# An antibody Fv against a gammaproteobacterial ferredoxin

A lysine projecting from a short helix marked the site on this ferredoxin from Gammaproteobacteria, and both chains of the starting antibody Fv converged on it. All structures and changes in binding described here were computational predictions, and none was checked by experiment.

Target sequence: MAEFYVEINAQANGDHLVHNAACSLLPAKDGIRYLGSIASCASAVKKAAESFRQVNGCPQCATSCHIA

Starting Fv: VH: EVQLVESGGGLVQPDGSLRLSCAVSGYSIISDYFMNWIRQTPGKGLEWVASVYEGDETDYNPSVKGRITISRDGSKNTFYLQMNSLRAEDTAVYYCAKLRVGKSGFYFDVWGQGTLVTVSS VL: DIQLTQSPSSLSASVGDRVTITCRASKSVSEIYVNYLNWYQQKPGRAPKLLIYAASRLQSGVPSRFSGSGSGTDFTLTISSLQPEDFATYYCQQADIEPYTFGQGTKVEIK

Folding the sequences together gives this model.
């Protein structure tokens, strides 16, 4: 289980990125939304999709859930 | 290019055991992987069997839970499906398939060629 | 578990025909922003190949004659002008809730 967050603001390409709590690219607290304690980035991305139309894993901390 | 090659299928008697392999080329499975086994029975179509995620978290179809174990060996770049207490309904072509996640996608994008398991007395 | 029922189970059509295949889920496979319903094509002796994901998004390299639509429990795959290479079996698949499930398949034959 890991703690996951999603960026509230989209990247230039429209992606709202999903990070784990230890990610060095994790934005400041007011730019992210807590998703929960979750087993994998696959489940975290599905959870984030409840809030945003286009979600992707962070290319650094959620590479398994990232499509370039 | 990612490629998946299954092996280890064959004829096995009821209540027997078999281990299937899924050899991966084109990327390393040490850190980033979502591997699945999906089987296809003649006449019944496709059935998801098991997943292994990063961190070695596993999920199983309830129909096979307790008899089947998915695992990986990063040093061999290979995933495994250990099948025990085999029954006639386990007769199928077994595929390994890589789940692709991202950009609102959640689908099996790369499949192996399949390996046939036949359970008969 | 979510059952997916495809209609028809088989069909015969001529090259150039418009073909429509439906998939009905026993429970919704839609979340607020994403439909977790995929379509695969399988030719004899081959593994399935992804055509459509998220109900309506065309996978890279798939011809534009393929399209998908629907939400909730009712989904449609359409082939706008059937080609000889489209002779295959088509499966819908839901990825919303484990166990992930597939429809029983629709076999498309050349008349």
């Amino acid at each position: 289980m890991a703690e996951f967050y999603v960026e509230i603001n989209a990247q230039a390409n429209g992606d709202h990125l999903v990070h784990n709590a230890a990610c060095s690219l994790l934005p400041a607290k007011d730019g992210i939304r807590y998703l929960g304690s979750i087993a994998s980035c696959a489940s975290a991305v599905k959870k984030a999709a409840e809030s945003f139309r286009q979600v992707n894993g962070c290319p650094q901390c959620a590479t398994s859930c990232h499509i370039a | 290019e990612v490629q998946l090659v299954e092996s280890g299928g064959g004829l096995v008697q009821p209540d027997g055991s078999l281990r299937l392999s899924c050899a991966v080329s084109g990327y390393s499975i040490i850190s980033d992987y979502f591997m699945n086994w999906i089987r296809q029975t003649p006449g019944k179509g496709l059935e998801w069997v098991a997943s292994v995620y990063e961190g070695d978290e596993t999920d199983y179809n309830p129909s096979v839970k307790g008899r089947i174990t998915i695992s990986r060996d990063g040093s061999k770049n290979t995933f495994y499906l250990q099948m025990n207490s085999l029954r006639a309904e386990d007769t199928a072509v077994y595929y390994c398939a890589k789940l692709r996640v991202g950009k609102s996608g959640f689908y099996f994008d790369v499949w192996g060629q399949g390996t046939l398991v036949t359970v008969s007395s | 578990d979510i059952q997916l029922t495809q209609s028809p189970s088989s069909l015969s059509a001529s090259v150039g025909d418009r073909v429509t295949i439906t998939c009905r889920a026993s429970k919704s496979v839609s979340e607020i922003y994403v439909n977790y319903l995929n379509w695969y094509q399988q030719k004899p002796g081959r593994a399935p190949k992804l055509l459509i994901y998220a109900a309506s998004r065309l996978q890279s390299g798939v011809p534009s004659r393929f399209s998908g639509s629907g939400s909730g429990t009712d989904f449609t795959l359409t082939i706008s002008s059937l080609q000889p290479e489209d002779f295959a079996t088509y499966y819908c698949q839901q990825a919303d809730i484990e166990p992930y499930t597939f429809g029983q398949g629709t076999k498309v034959e050349i008349k």

Residues were numbered sequentially along each chain, not by an antibody scheme. The lysine, target Lys46, lay in a helix running from Cys41 to Ser51, with a strand at Val55 and a C-terminal loop from Thr63 to Ala68 nearby. Each round mutated the best design so far, called the parent, and was compared with it.

## The helix and the C-terminal loop

Round 1 introduced heavy F106S in CDR-H3, where the phenylalanine had rested against target Ala42 and Lys46. The variant was predicted to bind much more weakly, and no reliable complex emerged. Serine was probably too small and polar to cover the alanine methyl and the hydrocarbon stem of the lysine.

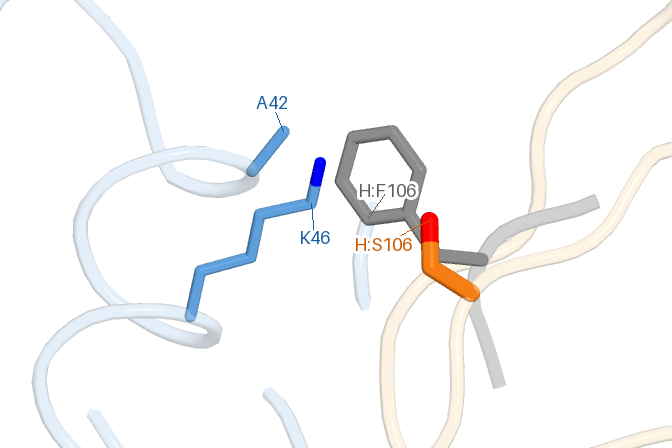
Heavy F106S beside target Ala42 and Lys46, with the old side chain in gray, the new one in orange and target residues in blue. Each close-up shows one of several predicted models, with close polar atoms joined by dashes; the text counts only contacts that most of the models share.

In round 2, light Y33E replaced a CDR-L1 ring that lay across target Glu50, Ser51, Phe52 and Arg53 at the end of the helix. This was expected to reduce affinity sharply. The binding mode became uncertain, plausibly because a broad contact surface had been exchanged for a negative charge near target Glu50.

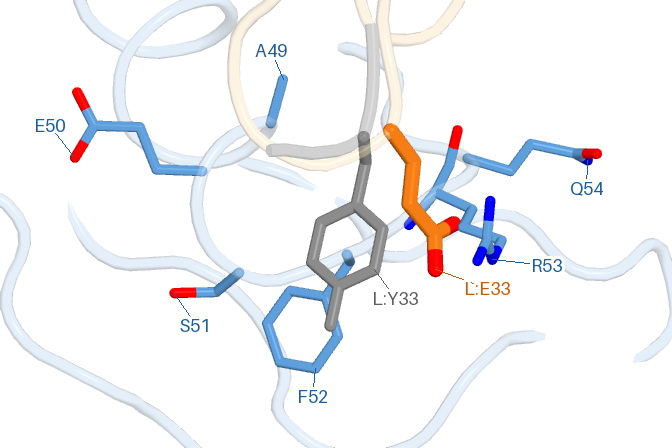
Light Y33E, overlaid on the parent's pose, with target residues Ala49 to Gln54.

Round 3 tested heavy G105Q, at a CDR-H3 glycine with no persistent target contact. The variant was predicted to bind much more tightly and became the parent. The glutamine leaned on target Ile67, while heavy Ser31 gained a hydrogen bond to target Thr63, heavy Glu57 bonded to the backbone of target Met1, and heavy Lys103 reached target Asn56. Heavy Ser104 lost its bonds to target Arg53 and Val55, and light Tyr33 left target Glu50. Filling space beside the isoleucine likely helped, although the loop may also have settled differently without its glycine.

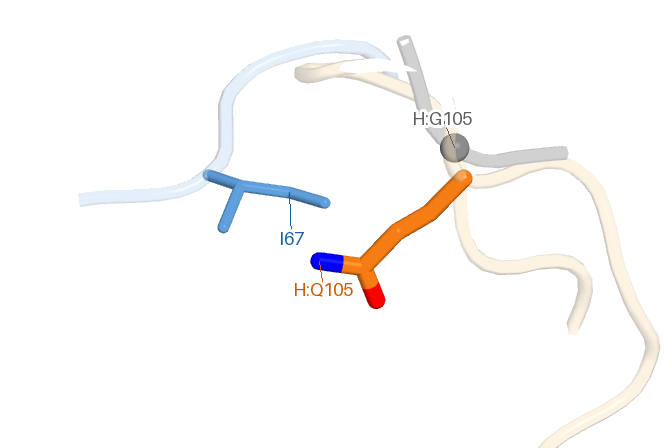
Heavy G105Q next to target Ile67.

## The cysteine patch and its rim

Round 4 combined heavy F34S/E54D/F106L with light Y33D. Heavy Phe34 had covered target Cys41, Ala42, Ser64 and Cys65, and heavy Glu54 had bonded to the Cys41 backbone. Heavy Phe106 had met target Ala42 and Lys46, and light Tyr33 had met target Phe52 and Arg53. A large loss of affinity was predicted. Heavy Ser34 made no lasting contact, heavy Asp54 only grazed the target, and heavy Leu106 retained Lys46 alone. Light Asp33 formed a salt bridge with target Arg53, which apparently could not offset the removal of three aromatic rings, though no single mutation could be blamed.

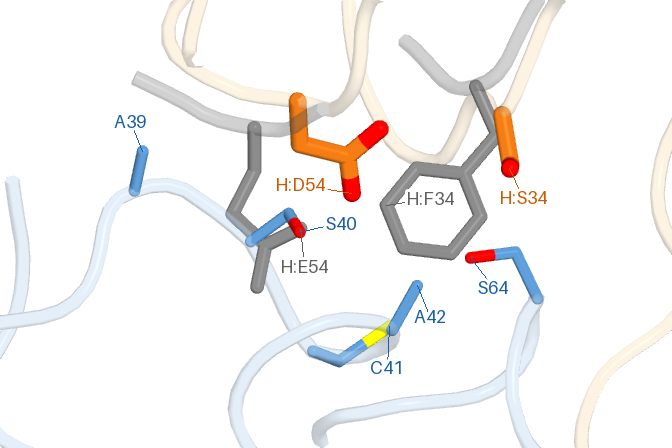
Heavy E54D and F34S near target Ser40, Cys41, Ala42 and Ser64, with the parent overlaid on the new pose.

Heavy Y33R/F34W/F106T and light Y100N followed in round 5. The heavy and light tyrosines had only brushed target Ser64 and Lys46, respectively, while the phenylalanines held the contacts described above. This variant was predicted to bind far more weakly. Heavy Arg33 stayed marginal, heavy Trp34 reached target Ser40 but lost Cys65, and heavy Thr106 and light Asn100 made no stable contact. New hydrogen bonds from light Glu98 to target Ser40 and Ser43 seemingly did not make up for the poorer cover around Lys46.

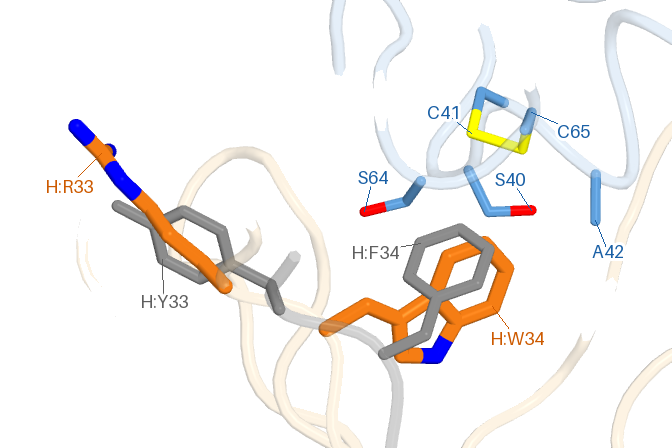
Heavy F34W and Y33R with target Ser40, Cys41, Ala42, Ser64 and Cys65.

Round 6 made heavy E57F in CDR-H2, removing the glutamate that bonded to the backbone of target Met1. Affinity was expected to stay about the same, and the parent was retained. The new ring lay against Met1, so a nonpolar contact may simply have replaced a polar one of similar value.

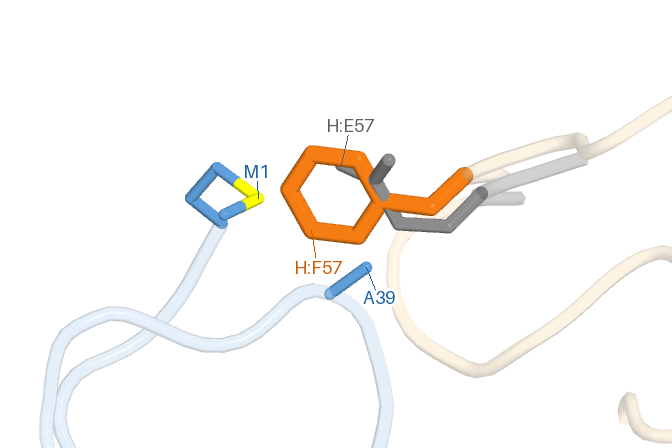
Heavy E57F near target Met1 and Ala39.

Round 7 brought together heavy F34Y/Y53D/E57I and light Y36D. In the parent, heavy Phe34 covered the cysteine patch, heavy Tyr53 touched target Ser40, heavy Glu57 bonded to target Met1, and light Tyr36 flanked target Lys46. The set was expected to reduce affinity greatly and gave no dependable pose. Replacing two contacting rings with aspartates was one possible cause, and adding a hydroxyl at the cysteine patch was another.

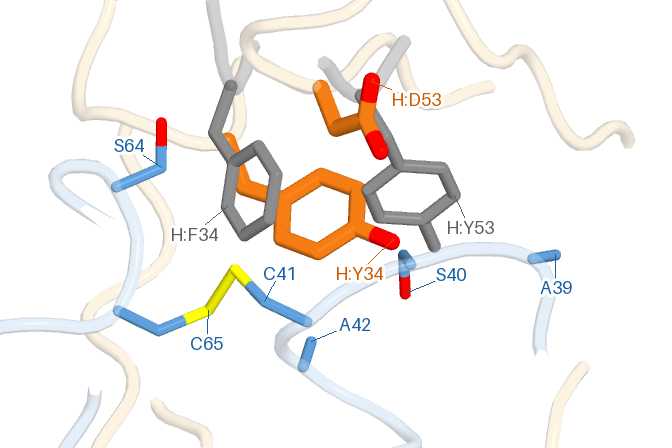
Heavy F34Y and Y53D, overlaid on the parent's pose, with target Ala39 to Ala42, Ser64 and Cys65.

## The flanks of the lysine

Round 8 changed only the CDR-L1 tyrosine lying along target Lys46, through light Y36N. Much weaker binding was predicted. The asparagine made no steady contact, and the heavy chain's contacts shifted too: Glu57 picked up target Ala39 and Ser43, while Phe34 lost target Cys41 and Tyr53 lost target Ser40. The ring had probably both shielded the lysine and helped orient the Fv.

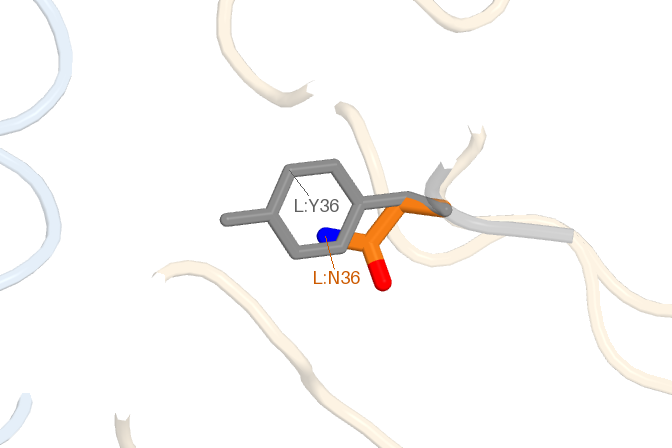
Light Y36N, with the parent overlaid on the new pose and no target residue near enough to be drawn.

In round 9, heavy F106E put an acid in place of the ring contacting target Ala42 and Lys46. The variant was predicted to bind more weakly. The glutamate did form a salt bridge with Lys46, but the Ala42 contact disappeared, as did the bond from heavy Glu54 to target Cys41. An ion pair, which costs the desolvation of both charges, appeared to be worth less here than aromatic packing.

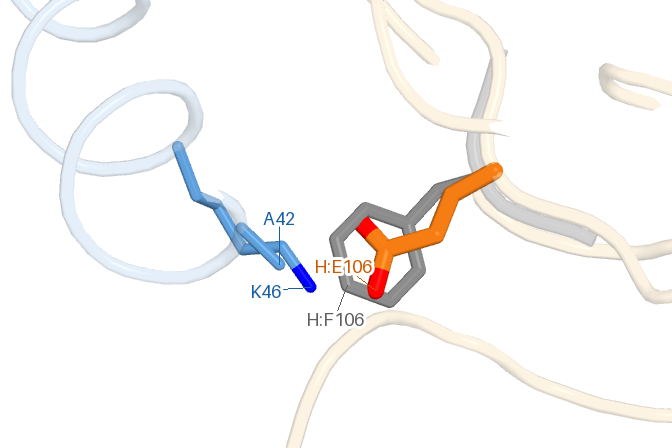
Heavy F106E with target Ala42 and Lys46.

## The two ends of the helix

Round 10 joined heavy Y33L/E54D to light Y33F/A95S. Heavy Tyr33 had grazed target Ser64, heavy Glu54 had bonded to the target Cys41 backbone, light Tyr33 had touched target Phe52 and Arg53, and light Ala95 had made a backbone hydrogen bond to target Lys46. The combination was expected to enhance affinity and became the parent. Light Phe33 spanned target Glu50 to Arg53, heavy Asp54 kept the Cys41 bond and added contact with target Ser40, and light Ser95 preserved the backbone bond. Heavy Leu33 made no regular contact, while heavy Asp32 took over the bond to target Thr63 from heavy Ser31. A closer fit at both ends of the helix may have been responsible, but the mutations were not tested separately.

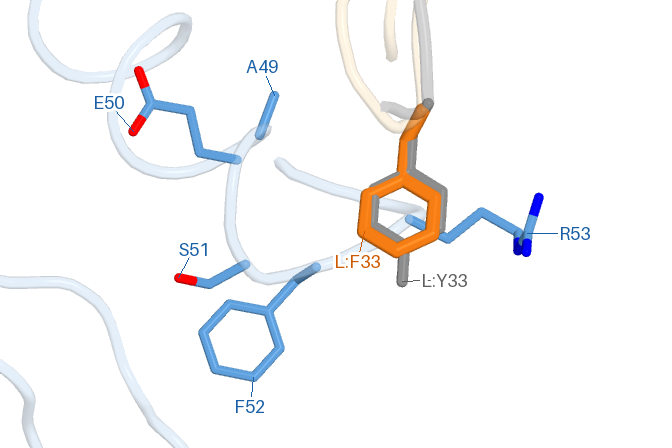
Light Y33F against target Ala49, Glu50, Ser51, Phe52 and Arg53.

Round 11 returned to heavy E57F, with the glutamate now resting on target Ala39. This time the variant was predicted to bind more tightly, and it was carried forward. The phenylalanine kept the Ala39 contact, and heavy Asp54 gained a hydrogen bond to target Ser40. The contrast with round 6 suggested a dependence on context: here the ring faced an alanine and displaced no hydrogen bond.

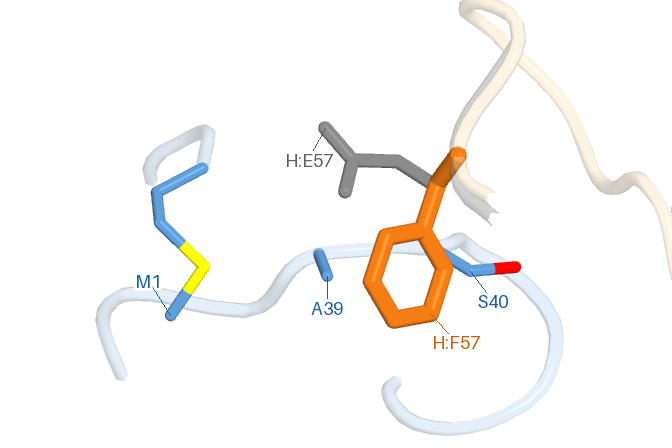
Heavy E57F with target Met1, Ala39 and Ser40.

## The central patch and surrounding loops

Round 12 used heavy V101G to remove the CDR-H3 side chain that met target Ala42 and Cys65. A steep fall in affinity was predicted, with no well-defined complex. Glycine probably left a gap between the helix and the C-terminal loop, and may have loosened CDR-H3.

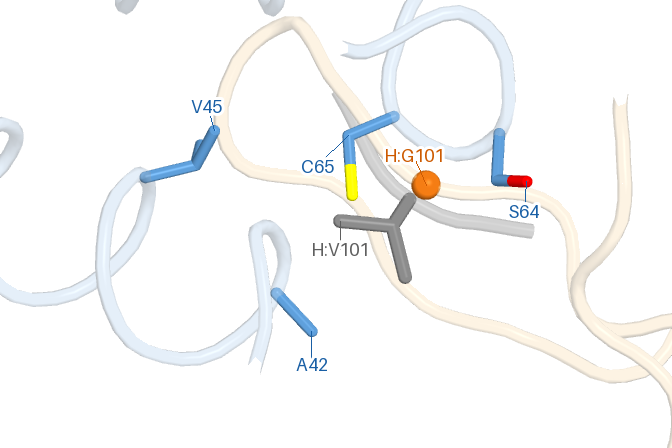
Heavy V101G beside target Ala42, Val45, Ser64 and Cys65.

Round 13 carried heavy F34Y/G102L and light F33S/Y36D. Heavy Phe34 had covered the cysteine patch, and heavy Gly102 had skimmed target Val55, Asn56, Cys65 and Ile67. Light Phe33 had lain on the helix end, and light Tyr36 along target Lys46. The variant was predicted to bind much more weakly and could not be placed with confidence. Losing both light-chain rings was a likely cause, in line with rounds 2 and 8, though the leucine may also have crowded the target.

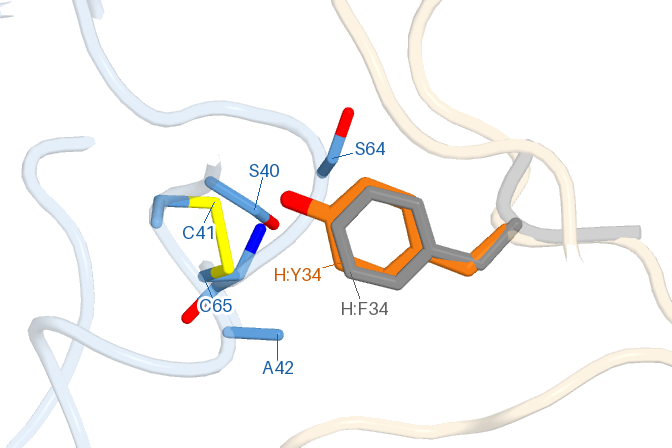
Heavy F34Y, overlaid on the parent's pose, with target Ser40, Cys41, Ala42, Ser64 and Cys65.

Heavy S31D/D54L and light Y36E/D96Y made up round 14. Heavy Ser31 had lightly touched target Ser64, heavy Asp54 had bonded to target Ser40 and Cys41, and light Tyr36 and the light Asp96 backbone had engaged target Lys46. These mutations were expected to reduce affinity severely, and no credible pose was found. Leucine could not supply the aspartate's side-chain hydrogen bonds, and the loss of a ring beside the lysine probably added to the cost.

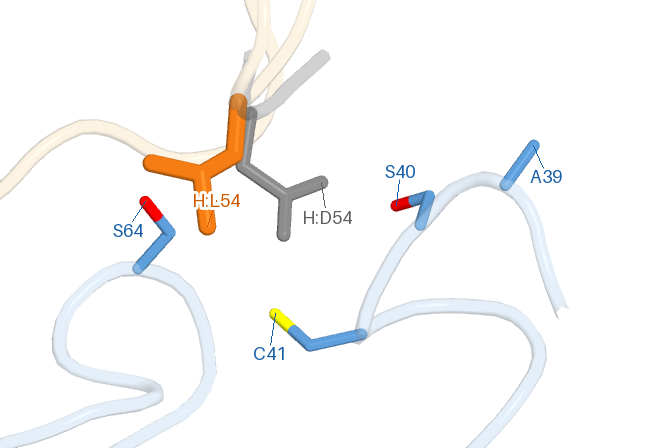
Heavy D54L, overlaid on the parent's pose, with target Ala39, Ser40, Cys41 and Ser64.

Round 15 tested heavy Y53F/R100I/S104V with light D96N. Heavy Tyr53 had contacted target Ser40 and Ala42, heavy Arg100 had touched target Ile67, heavy Ser104 had grazed target Arg53 and Val55, and light Asp96 had bonded to target Lys46 through its backbone. The variant was predicted to bind far more weakly. Yet the mutated positions kept nearly all their contacts, while heavy Asp54 lost its bond to target Ser40 and light Phe33 left target Glu50. These modest differences did not explain the size of the effect.

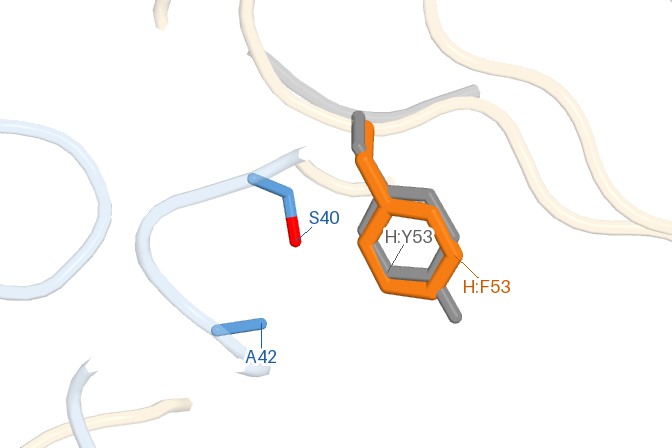
Heavy Y53F beside target Ser40 and Ala42.

## What the target favored

The best design came from round 11 and carried heavy Y33L/E54D/E57F/G105Q and light Y33F/A95S. It had a confidently modelled interface and was predicted to bind much more tightly than the starting Fv.

Final Fv: VH: EVQLVESGGGLVQPDGSLRLSCAVSGYSIISDLFMNWIRQTPGKGLEWVASVYDGDFTDYNPSVKGRITISRDGSKNTFYLQMNSLRAEDTAVYYCAKLRVGKSQFYFDVWGQGTLVTVSS VL: DIQLTQSPSSLSASVGDRVTITCRASKSVSEIFVNYLNWYQQKPGRAPKLLIYAASRLQSGVPSRFSGSGSGTDFTLTISSLQPEDFATYYCQQSDIEPYTFGQGTKVEIK

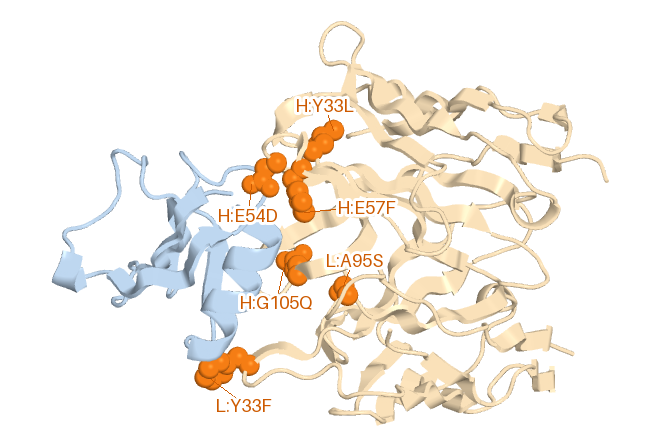
The final complex, with the target in pale blue, the Fv in pale orange and side chains that differ from the start as orange spheres.

The predictions favored aromatic rings around target Lys46, at heavy 106 and light 36, supported by backbone hydrogen bonds from light 95 and 96. They also favored a ring at light 33 over target Glu50 to Arg53, and a nonpolar side chain such as valine at heavy 101 against target Ala42 and Cys65. Phenylalanine at heavy 34 appeared to suit the cysteine patch, although it was replaced only alongside other mutations.

At the edges, the models preferred glutamine at heavy 105 beside target Ile67 and, in the later parent, phenylalanine at heavy 57 on target Ala39. A small acid at heavy 54 bonded to the start of the helix, and heavy Lys103, never varied, paired with target Asp15. The predictions argued against shrinking the central nonpolar side chains or trading contacting rings for small polar or acidic residues, even where a salt bridge to target Lys46 or Arg53 could form.